Mutational analysis of a minibinder against 5-carboxymethyl-2-hydroxymuconate Delta-isomerase

The target is 5-carboxymethyl-2-hydroxymuconate Delta-isomerase.

Target sequence: MPHFTIEYSANLDDKLDIAEVVELVRSTAIETGIFPVGGVRVRAIRCEHYAIADGRPGFAFMAMLLRLGEGRDLAARKRAGDHIFAQLSHYLDPLFGDEGFALSFDMVVNDNETSWKRNSIHDLLIAEARHG

Starting binder sequence: SFPPGFSEPQRAVYEELLARIRADLDRPPSREEVAEVLREALREEFGGDPARVEAATESALIFLRQEWRLLRRARS

The two are predicted to dock like this:
Amino acid sequence: MPHFTIEYSANLDDKLDIAEVVELVRSTAIETGIFPVGGVRVRAIRCEHYAIADGRPGFAFMAMLLRLGEGRDLAARKRAGDHIFAQLSHYLDPLFGDEGFALSFDMVVNDNETSWKRNSIHDLLIAEARHG
Amino acid sequence: SFPPGFSEPQRAVYEELLARIRADLDRPPSREEVAEVLREALREEFGGDPARVEAATESALIFLRQEWRLLRRARS
Repeated sequence: MPHFTIEYSANLDDKLDIAEVVELVRSTAIETGIFPVGGVRVRAIRCEHYAIADGRPGFAFMAMLLRLGEGRDLAARKRAGDHIFAQLSHYLDPLFGDEGFALSFDMVVNDNETSWKRNSIHDLLIAEARHG
Repeated sequence: SFPPGFSEPQRAVYEELLARIRADLDRPPSREEVAEVLREALREEFGGDPARVEAATESALIFLRQEWRLLRRARS
């Protein structure tokens, strides 16, 4: 059930391949081994309108939020978060060099009592693994 | 300049693939060839978990493509 939401300033359109960022976050999340594969979903939201710090147009941001269910302890969540952030930060390293860029990543643990799910992807992946 | 978290054997394979890319920027190894080499090198990683191996392979491919683009730009 992990949902990764990436918000980014529109002035990044010509500086990175956002589809590649989305794929990297998906693959890196699976690498950590703490998320069910069929629950991993990543999306990027382009912020056409934004204002950063002193308002200068050259500044850029990317902010990622992970929402996940209960059941993983703090140590496991921190290890996964450290790995995901390190890989994403490394990929984005060129953005930090010449103009201001702010990258952030936070986790929010959902209350399982107020979470509703129906997901057929899990069963499809299990069935394919047994036949492959 | 290497993705964090690679073991020493994984890093050695990644470096060899990168060296092949540097040797001929106009004829890099195919995506399929790179993926097969990475899958083999990563097979023992993660206790043999196929999903984690595939994911790590996809991550490495992304970083190799990024490096290839940077090297091509620097040549031009």

All structures and effects on binding are computed, and none has been tested experimentally.

(1) Assuming the binder acquires phenylalanine 46 to histidine, arginine 52 to leucine and glutamine 66 to histidine, the complex is predicted to be less stable. Binder Arg52, in helix 3, hydrogen-bonds to the backbone of target Glu31, which leucine's side chain cannot do. Both histidines preserve the old contacts, making this lost bond the likeliest cause. The starting binder remains the working design.

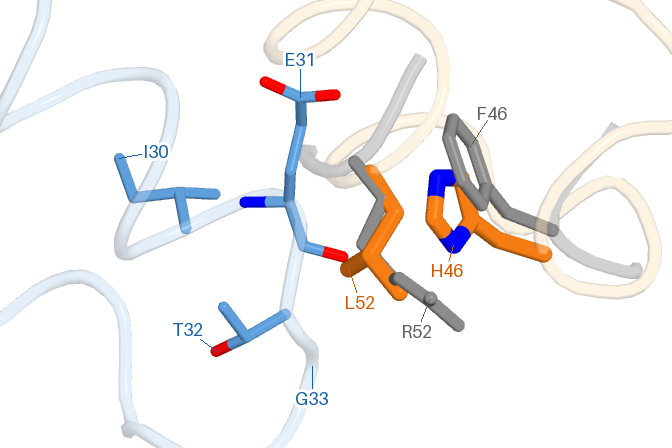
Arginine 52 to leucine and phenylalanine 46 to histidine near target Glu31 and Gly33, with old side chains gray, new ones orange and target residues blue. These views use one predicted model apiece and draw its polar contacts as dashes; the text goes by what most predictions agree on, which may be fewer bonds.

(2) Given proline 3 to glutamine, alanine 55 to serine and arginine 65 to tryptophan, predicted binding drops sharply. The variant cannot be placed reliably on the target. Binder Ala55 normally nestles against target Ser27, Ile30 and Glu31, while Arg65 forms a salt bridge with target Glu20 that tryptophan cannot reproduce. Either change could contribute.

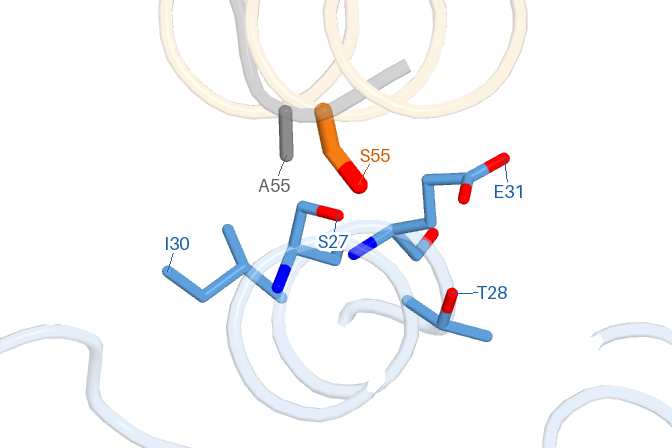
Alanine 55 to serine, overlaid on the earlier pose, beside target Ser27, Ile30 and Glu31.

(3) When arginine 52 to glutamate, glutamate 58 to methionine and arginine 69 to tyrosine are modeled, the complex is strongly destabilized. No dependable binding mode emerges. The variant removes the arginines that hold the target's Glu31 backbone and Glu20 side chain, and the added negative charge probably suits this acidic surface poorly.

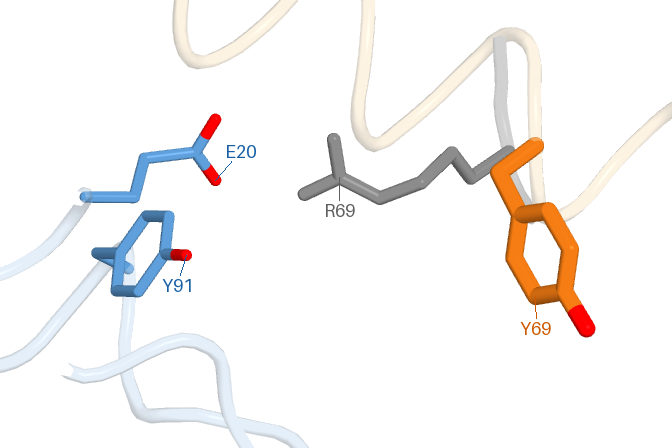
Arginine 69 to tyrosine, overlaid on the earlier pose, with target Glu20 and Tyr91.

(4) With proline 3 to leucine, arginine 52 to leucine and glutamine 66 to tryptophan, the complex is expected to be less stable. Binder Trp66 keeps the hydrogen bond to the target's Tyr91 backbone and adds packing with His90 and Pro94. This apparently cannot offset the losses at target Glu31, which no longer bonds to binder position 52 or contacts Ala56.

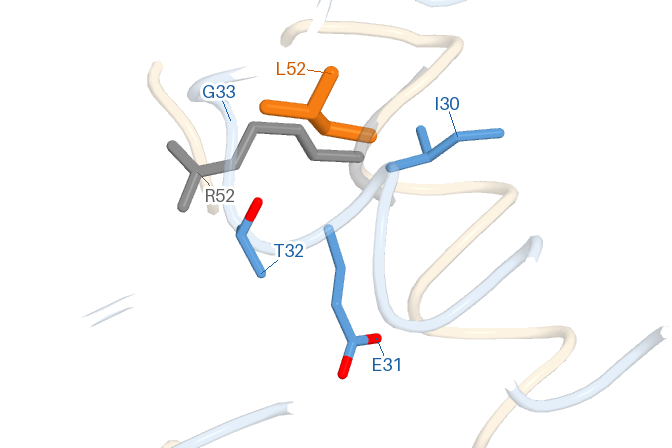
Arginine 52 to leucine beside target Ile30, Glu31 and Gly33.

(5) Given isoleucine 62 to valine, phenylalanine 63 to histidine and arginine 65 to histidine, computed binding falls steeply. The variant's placement is uncertain. Binder Ile62 and Phe63 ordinarily cover target Leu24 and Tyr91, so smaller or more polar replacements may weaken this hydrophobic center. Mostly neutral histidine is also a poor substitute in the salt bridge to target Glu20.

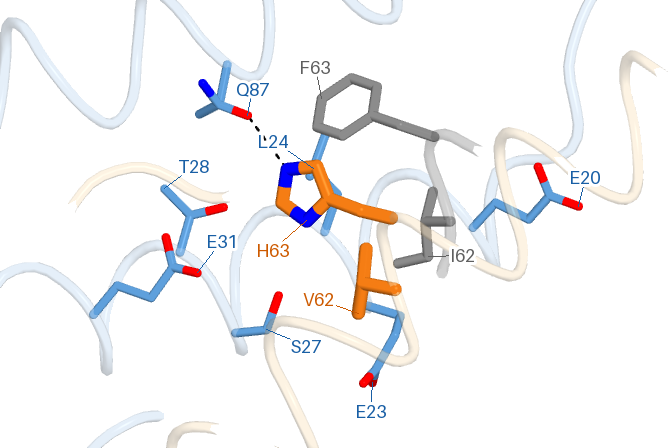
Isoleucine 62 to valine and phenylalanine 63 to histidine near target Glu20, Leu24 and Gln87.

(6) When phenylalanine 2 to tyrosine, alanine 51 to glutamine and glutamate 58 to lysine are modeled, the complex is stabilized. Binder Gln51 and Lys58 turn marginal contacts into packing against target Val37 and Ser27, respectively, although Ala55 loses contact with target Glu31. Tyr2, like its predecessor, only grazes target His90. Lysine may also complement nearby target Glu23, but no mutation can be credited alone. This variant becomes the working design.

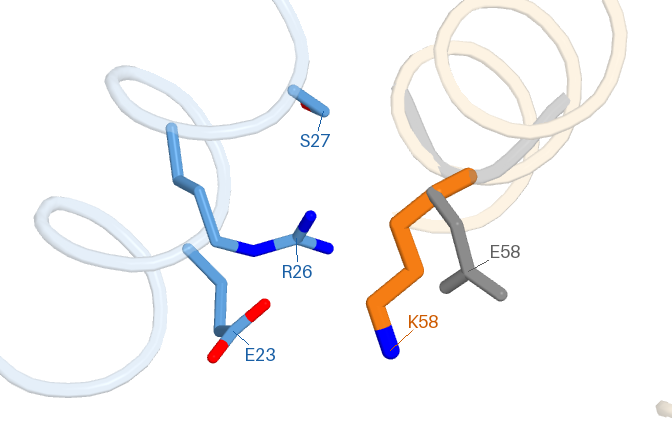
Glutamate 58 to lysine with target Glu23, Arg26 and Ser27.

(7) Assuming arginine 52 to leucine, alanine 56 to glycine and lysine 58 to glutamate, the complex is predicted to be far less stable. The binder adopts a different pose, with Leu52 against target Pro36 and Arg72, Gly56 bonded backbone to backbone with target Gly33, and Glu58 against target Val37. Losing both the Arg52 bond and the Ala56 packing at target Glu31 plausibly unseats helix 3.

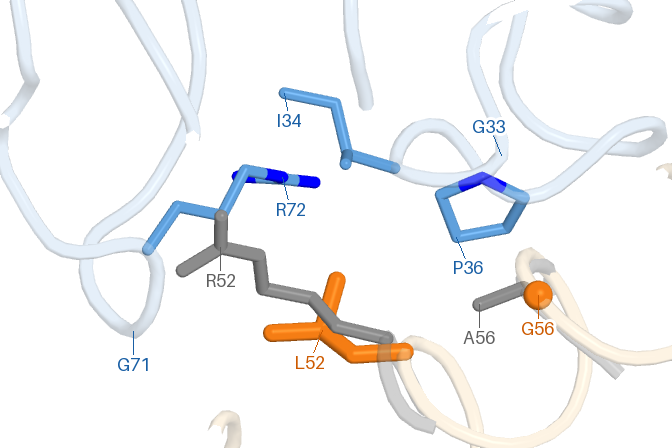
Arginine 52 to leucine and alanine 56 to glycine near target Gly33, Pro36 and Arg72, with the old binder overlaid on the new pose.

(8) Given arginine 52 to tryptophan, lysine 58 to glutamate and isoleucine 62 to methionine, predicted binding drops greatly. Binder Trp52 forfeits the bond to target Glu31, and Glu58 puts a negative charge beside target Glu23. Met62 retains target Glu20 and Leu24 but loses Glu23 and Tyr91. New links from binder Gly5 to target Gln87 and from binder Glu54 to target Arg26 evidently do not compensate.

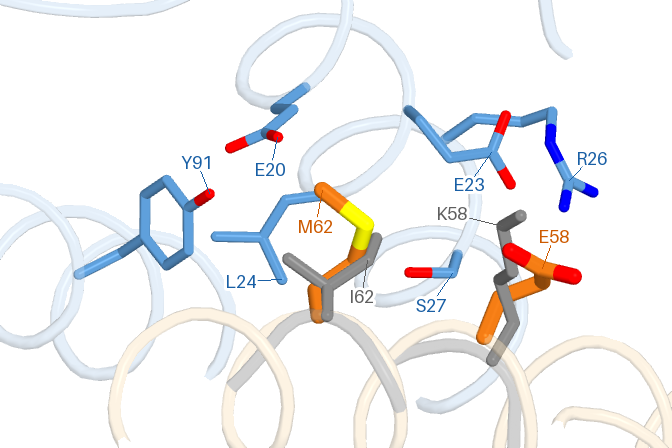
Isoleucine 62 to methionine and lysine 58 to glutamate near target Glu23, Leu24 and Tyr91.

(9) When serine 1 to glutamate, serine 59 to aspartate and phenylalanine 63 to tyrosine are modeled, the complex is severely destabilized. No reliable arrangement is found. In the working design, binder Ser59 hydrogen-bonds to target Ser27 and Glu31, and aspartate would probably repel the latter. Tyr63 would also bring a hydroxyl into the packing around target Leu24.

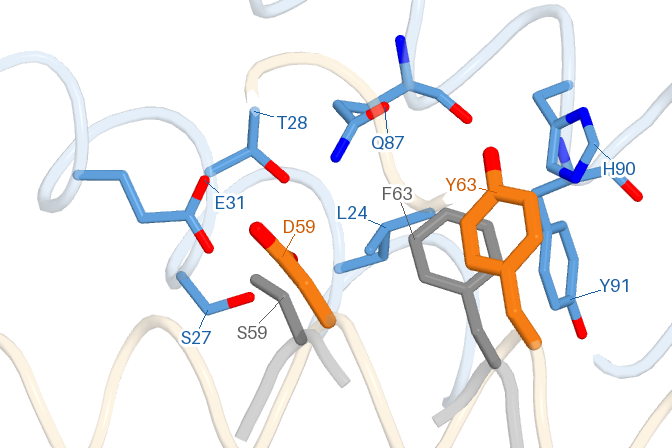
Phenylalanine 63 to tyrosine and serine 59 to aspartate, overlaid on the earlier pose, near target Leu24, Ser27 and Glu31.

(10) With phenylalanine 6 to histidine, alanine 56 to isoleucine and phenylalanine 63 to methionine, the complex is expected to be less stable. Binder Ile56 and Met63 keep their predecessors' partners, while His6 and Leu70 gain contacts with target His83 and Pro94, respectively. However, binder Pro4 leaves target His90, and Ser59 loses its bond to target Ser27. These indirect losses may explain the decline.

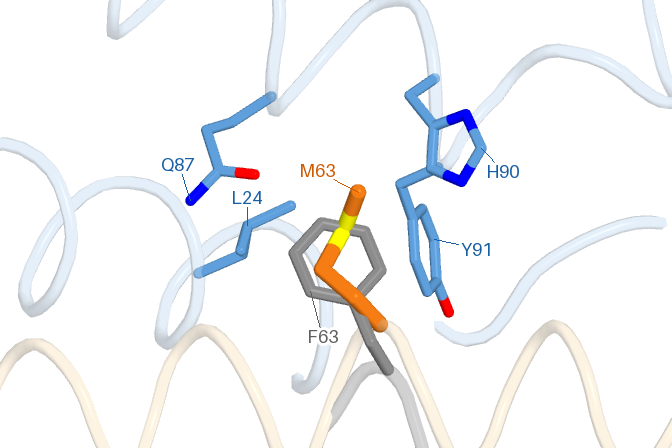
Phenylalanine 63 to methionine among target Leu24, Gln87, His90 and Tyr91.

(11) Given glutamine 51 to valine, phenylalanine 63 to leucine and glutamate 67 to glutamine, predicted binding rises. Binder Leu63 keeps target Leu24, His90 and Tyr91 but releases Gln87, while Val51 and Gln67 make only glancing contacts. The gains lie elsewhere: binder Gly5, Gln10 and Tyr14 form hydrogen bonds with target His83, Glu31 and His90, respectively, although Pro4 leaves target Ala86. The smaller leucine may let the binder's first loop and helix settle closer, but its effect is not isolated. This variant becomes the working design.

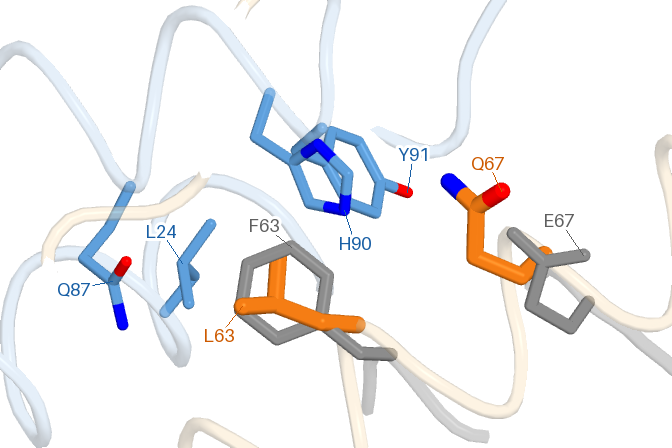
Phenylalanine 63 to leucine and glutamate 67 to glutamine near target Leu24, His90 and Tyr91.

(12) When tyrosine 2 to threonine, glycine 5 to glutamate and arginine 52 to leucine are modeled, the complex is destabilized. In the working design, binder Tyr2 now lies against target Phe85, Ala86 and Ser89 and makes backbone hydrogen bonds with His90 and Asp93. Gly5 makes similar bonds with target His83 and Gln87. Neither replacement holds a lasting contact, suggesting that the loop needs the aromatic ring, glycine's compactness or both. Leu52 also gives up bonds to the target's Glu31 and Thr32 backbone.

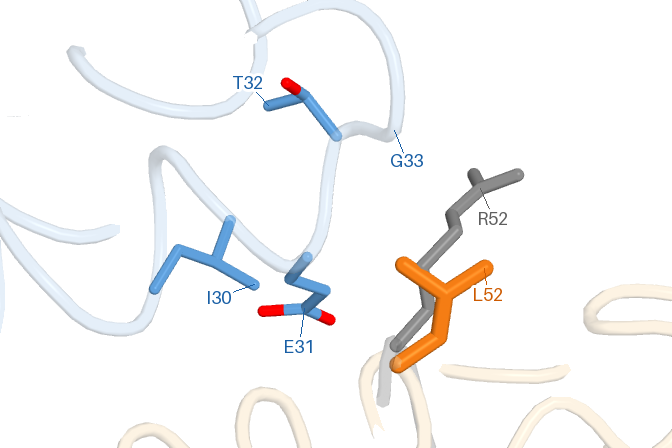
Arginine 52 to leucine beside target Glu31, Thr32 and Gly33.

(13) Assuming arginine 52 to methionine, lysine 58 to histidine and serine 59 to lysine, the complex is predicted to be much less stable. Binder His58 still contacts target Ser27. Lys59 gains a salt bridge to target Glu31 and a bond to Gln87, but abandons serine's current bonds to target Ser27 and Thr28. Met52 makes no hydrogen bonds, and binder Gln10 loses target Glu31. The new charge pair seems a poor exchange for this network.

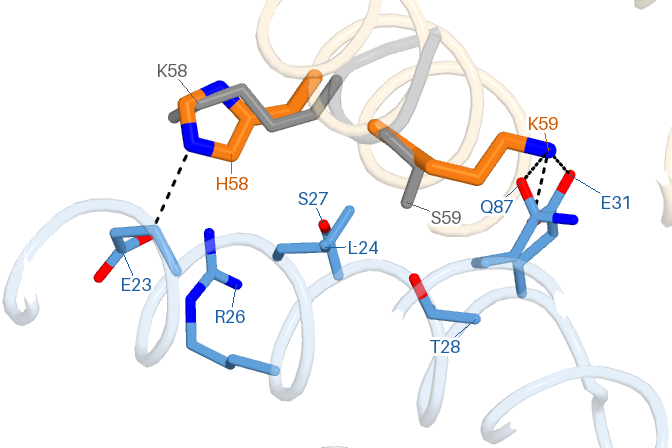
Serine 59 to lysine and lysine 58 to histidine near target Ser27, Thr28, Glu31 and Gln87.

(14) Given tyrosine 14 to tryptophan, valine 51 to isoleucine and arginine 52 to glutamine, computed binding stays about level. Binder Gln52 keeps the bond to the target's Glu31 backbone, suggesting that hydrogen donation matters more here than charge. Ile51 remains peripheral. Several bonds disappear, including that from binder Tyr14 to target His90, perhaps balanced by new packing of binder Pro4 against target Ala86 and Gln87. The working design is unchanged.

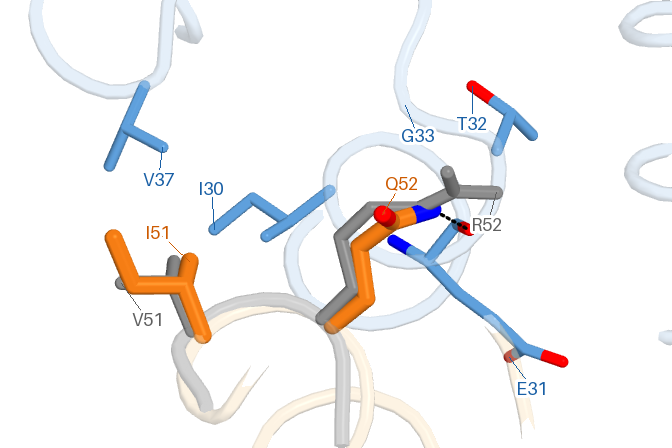
Arginine 52 to glutamine and valine 51 to isoleucine near target Ile30, Glu31 and Val37.

(15) When serine 1 to tyrosine, valine 51 to tryptophan and alanine 55 to arginine are modeled, the complex is greatly destabilized. The variant has no trustworthy pose. Binder Ser1 and Val51 only skim the target, whereas Ala55 sits directly against target Ser27, Ile30 and Glu31, where arginine probably lacks room.

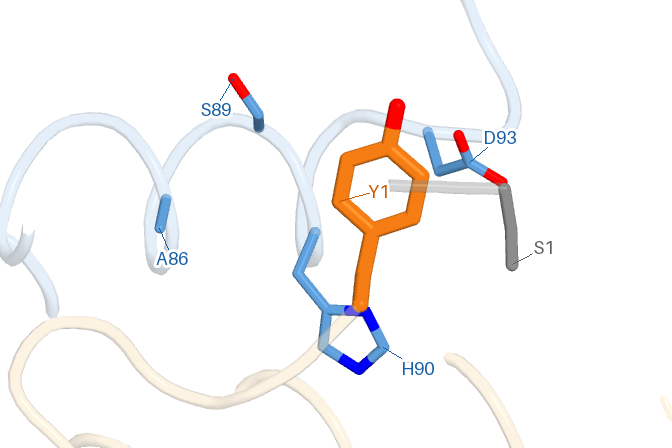
Serine 1 to tyrosine, overlaid on the earlier pose, near target His90 and Asp93.

(16) With tyrosine 14 to threonine, serine 59 to aspartate and isoleucine 62 to valine, the complex is expected to be far less stable. Its geometry is again uncertain. Binder Thr14 is probably too short to reach target His90, Asp59 would crowd a charge against target Ser27 and Thr28, and Val62 offers less surface to target Leu24 and Tyr91.

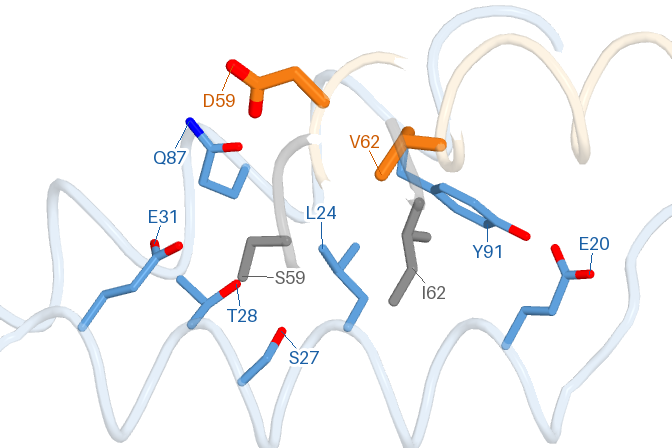
Isoleucine 62 to valine and serine 59 to aspartate near target Leu24, Ser27, Thr28 and Tyr91.

(17) Given phenylalanine 6 to isoleucine, alanine 56 to histidine and leucine 70 to aspartate, predicted binding falls sharply. No convincing complex results. Histidine may be too bulky where binder Ala56 meets target Glu31, and aspartate would replace the nonpolar contact between binder Leu70 and target Pro94 with a charge.

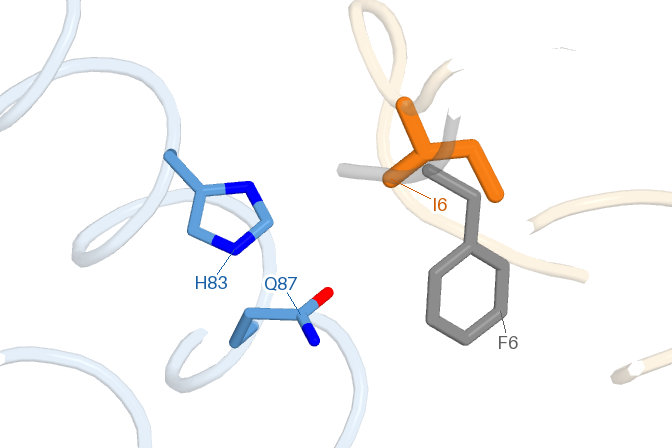
Phenylalanine 6 to isoleucine, overlaid on the earlier pose, near target His83 and Gln87.

(18) When proline 4 to valine, valine 51 to leucine and alanine 55 to leucine are modeled, the complex is strongly destabilized. Binder Val4 trades target His90 for Ala86, and Leu51 makes no lasting contact. Leu55 retains only target Ile30, while the unchanged Arg52 loses its hold on target Glu31, Thr32 and Gly33. The larger residue at position 55 plausibly wedges helix 3 away.

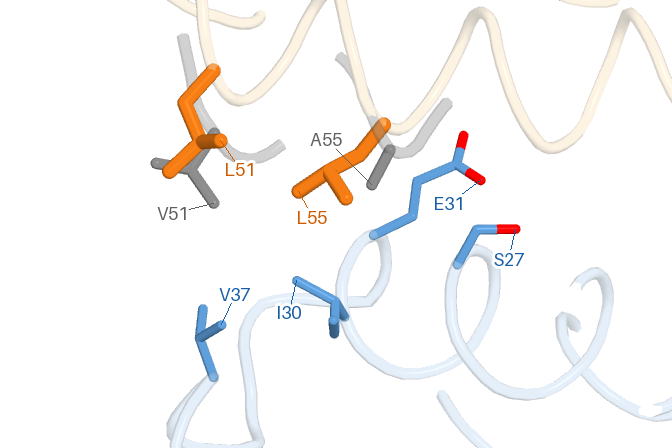
Alanine 55 to leucine and valine 51 to leucine near target Ser27, Ile30, Glu31 and Val37.

The best design is variant 11, which has a confidently modeled interface and is predicted to bind better than the starting binder. It carries phenylalanine 2 to tyrosine, alanine 51 to valine, glutamate 58 to lysine, phenylalanine 63 to leucine and glutamate 67 to glutamine.

Final binder sequence: SYPPGFSEPQRAVYEELLARIRADLDRPPSREEVAEVLREALREEFGGDPVRVEAATKSALILLRQQWRLLRRARS

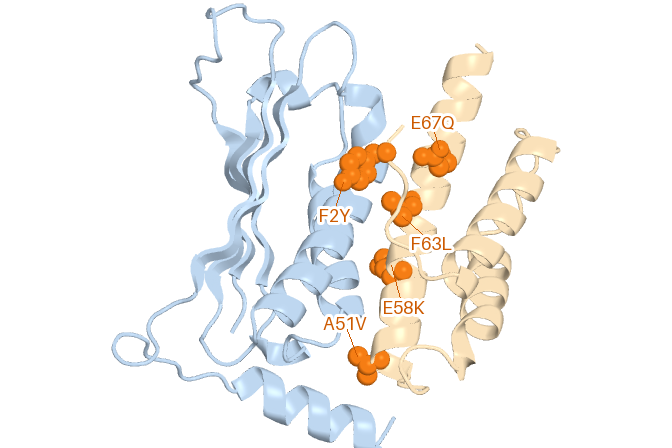
The final complex, with the target pale blue, the binder pale orange and side chains that differ from the start as orange spheres.

Although every variant combines mutations, the predictions favor a consistent pattern along binder helix 3. Position 52 suits a hydrogen-bond donor, arginine or perhaps glutamine, for the target's Glu31 backbone. Alanines at 55 and 56 and serine at 59 fit closely against the target helix from Ser27 to Glu31. Ile62 and Leu63 cover target Leu24 and Tyr91, Gln66 bonds to the Tyr91 backbone, and Leu70 meets target Pro94. Lys58, Arg65 and Arg69 complement the acidic patch at target Glu20 and Glu23.

Outside this helix, the predictions favor binder Tyr2, Pro4 and Gly5 along the target stretch from His83 to Asp93, supported by hydrogen bonds from binder Gln10 and Tyr14. They disfavor a nonpolar residue at binder position 52, added bulk at 55 or 56, a charge at 59, a return to glutamate at 58, and smaller or more polar replacements for Ile62 and Leu63.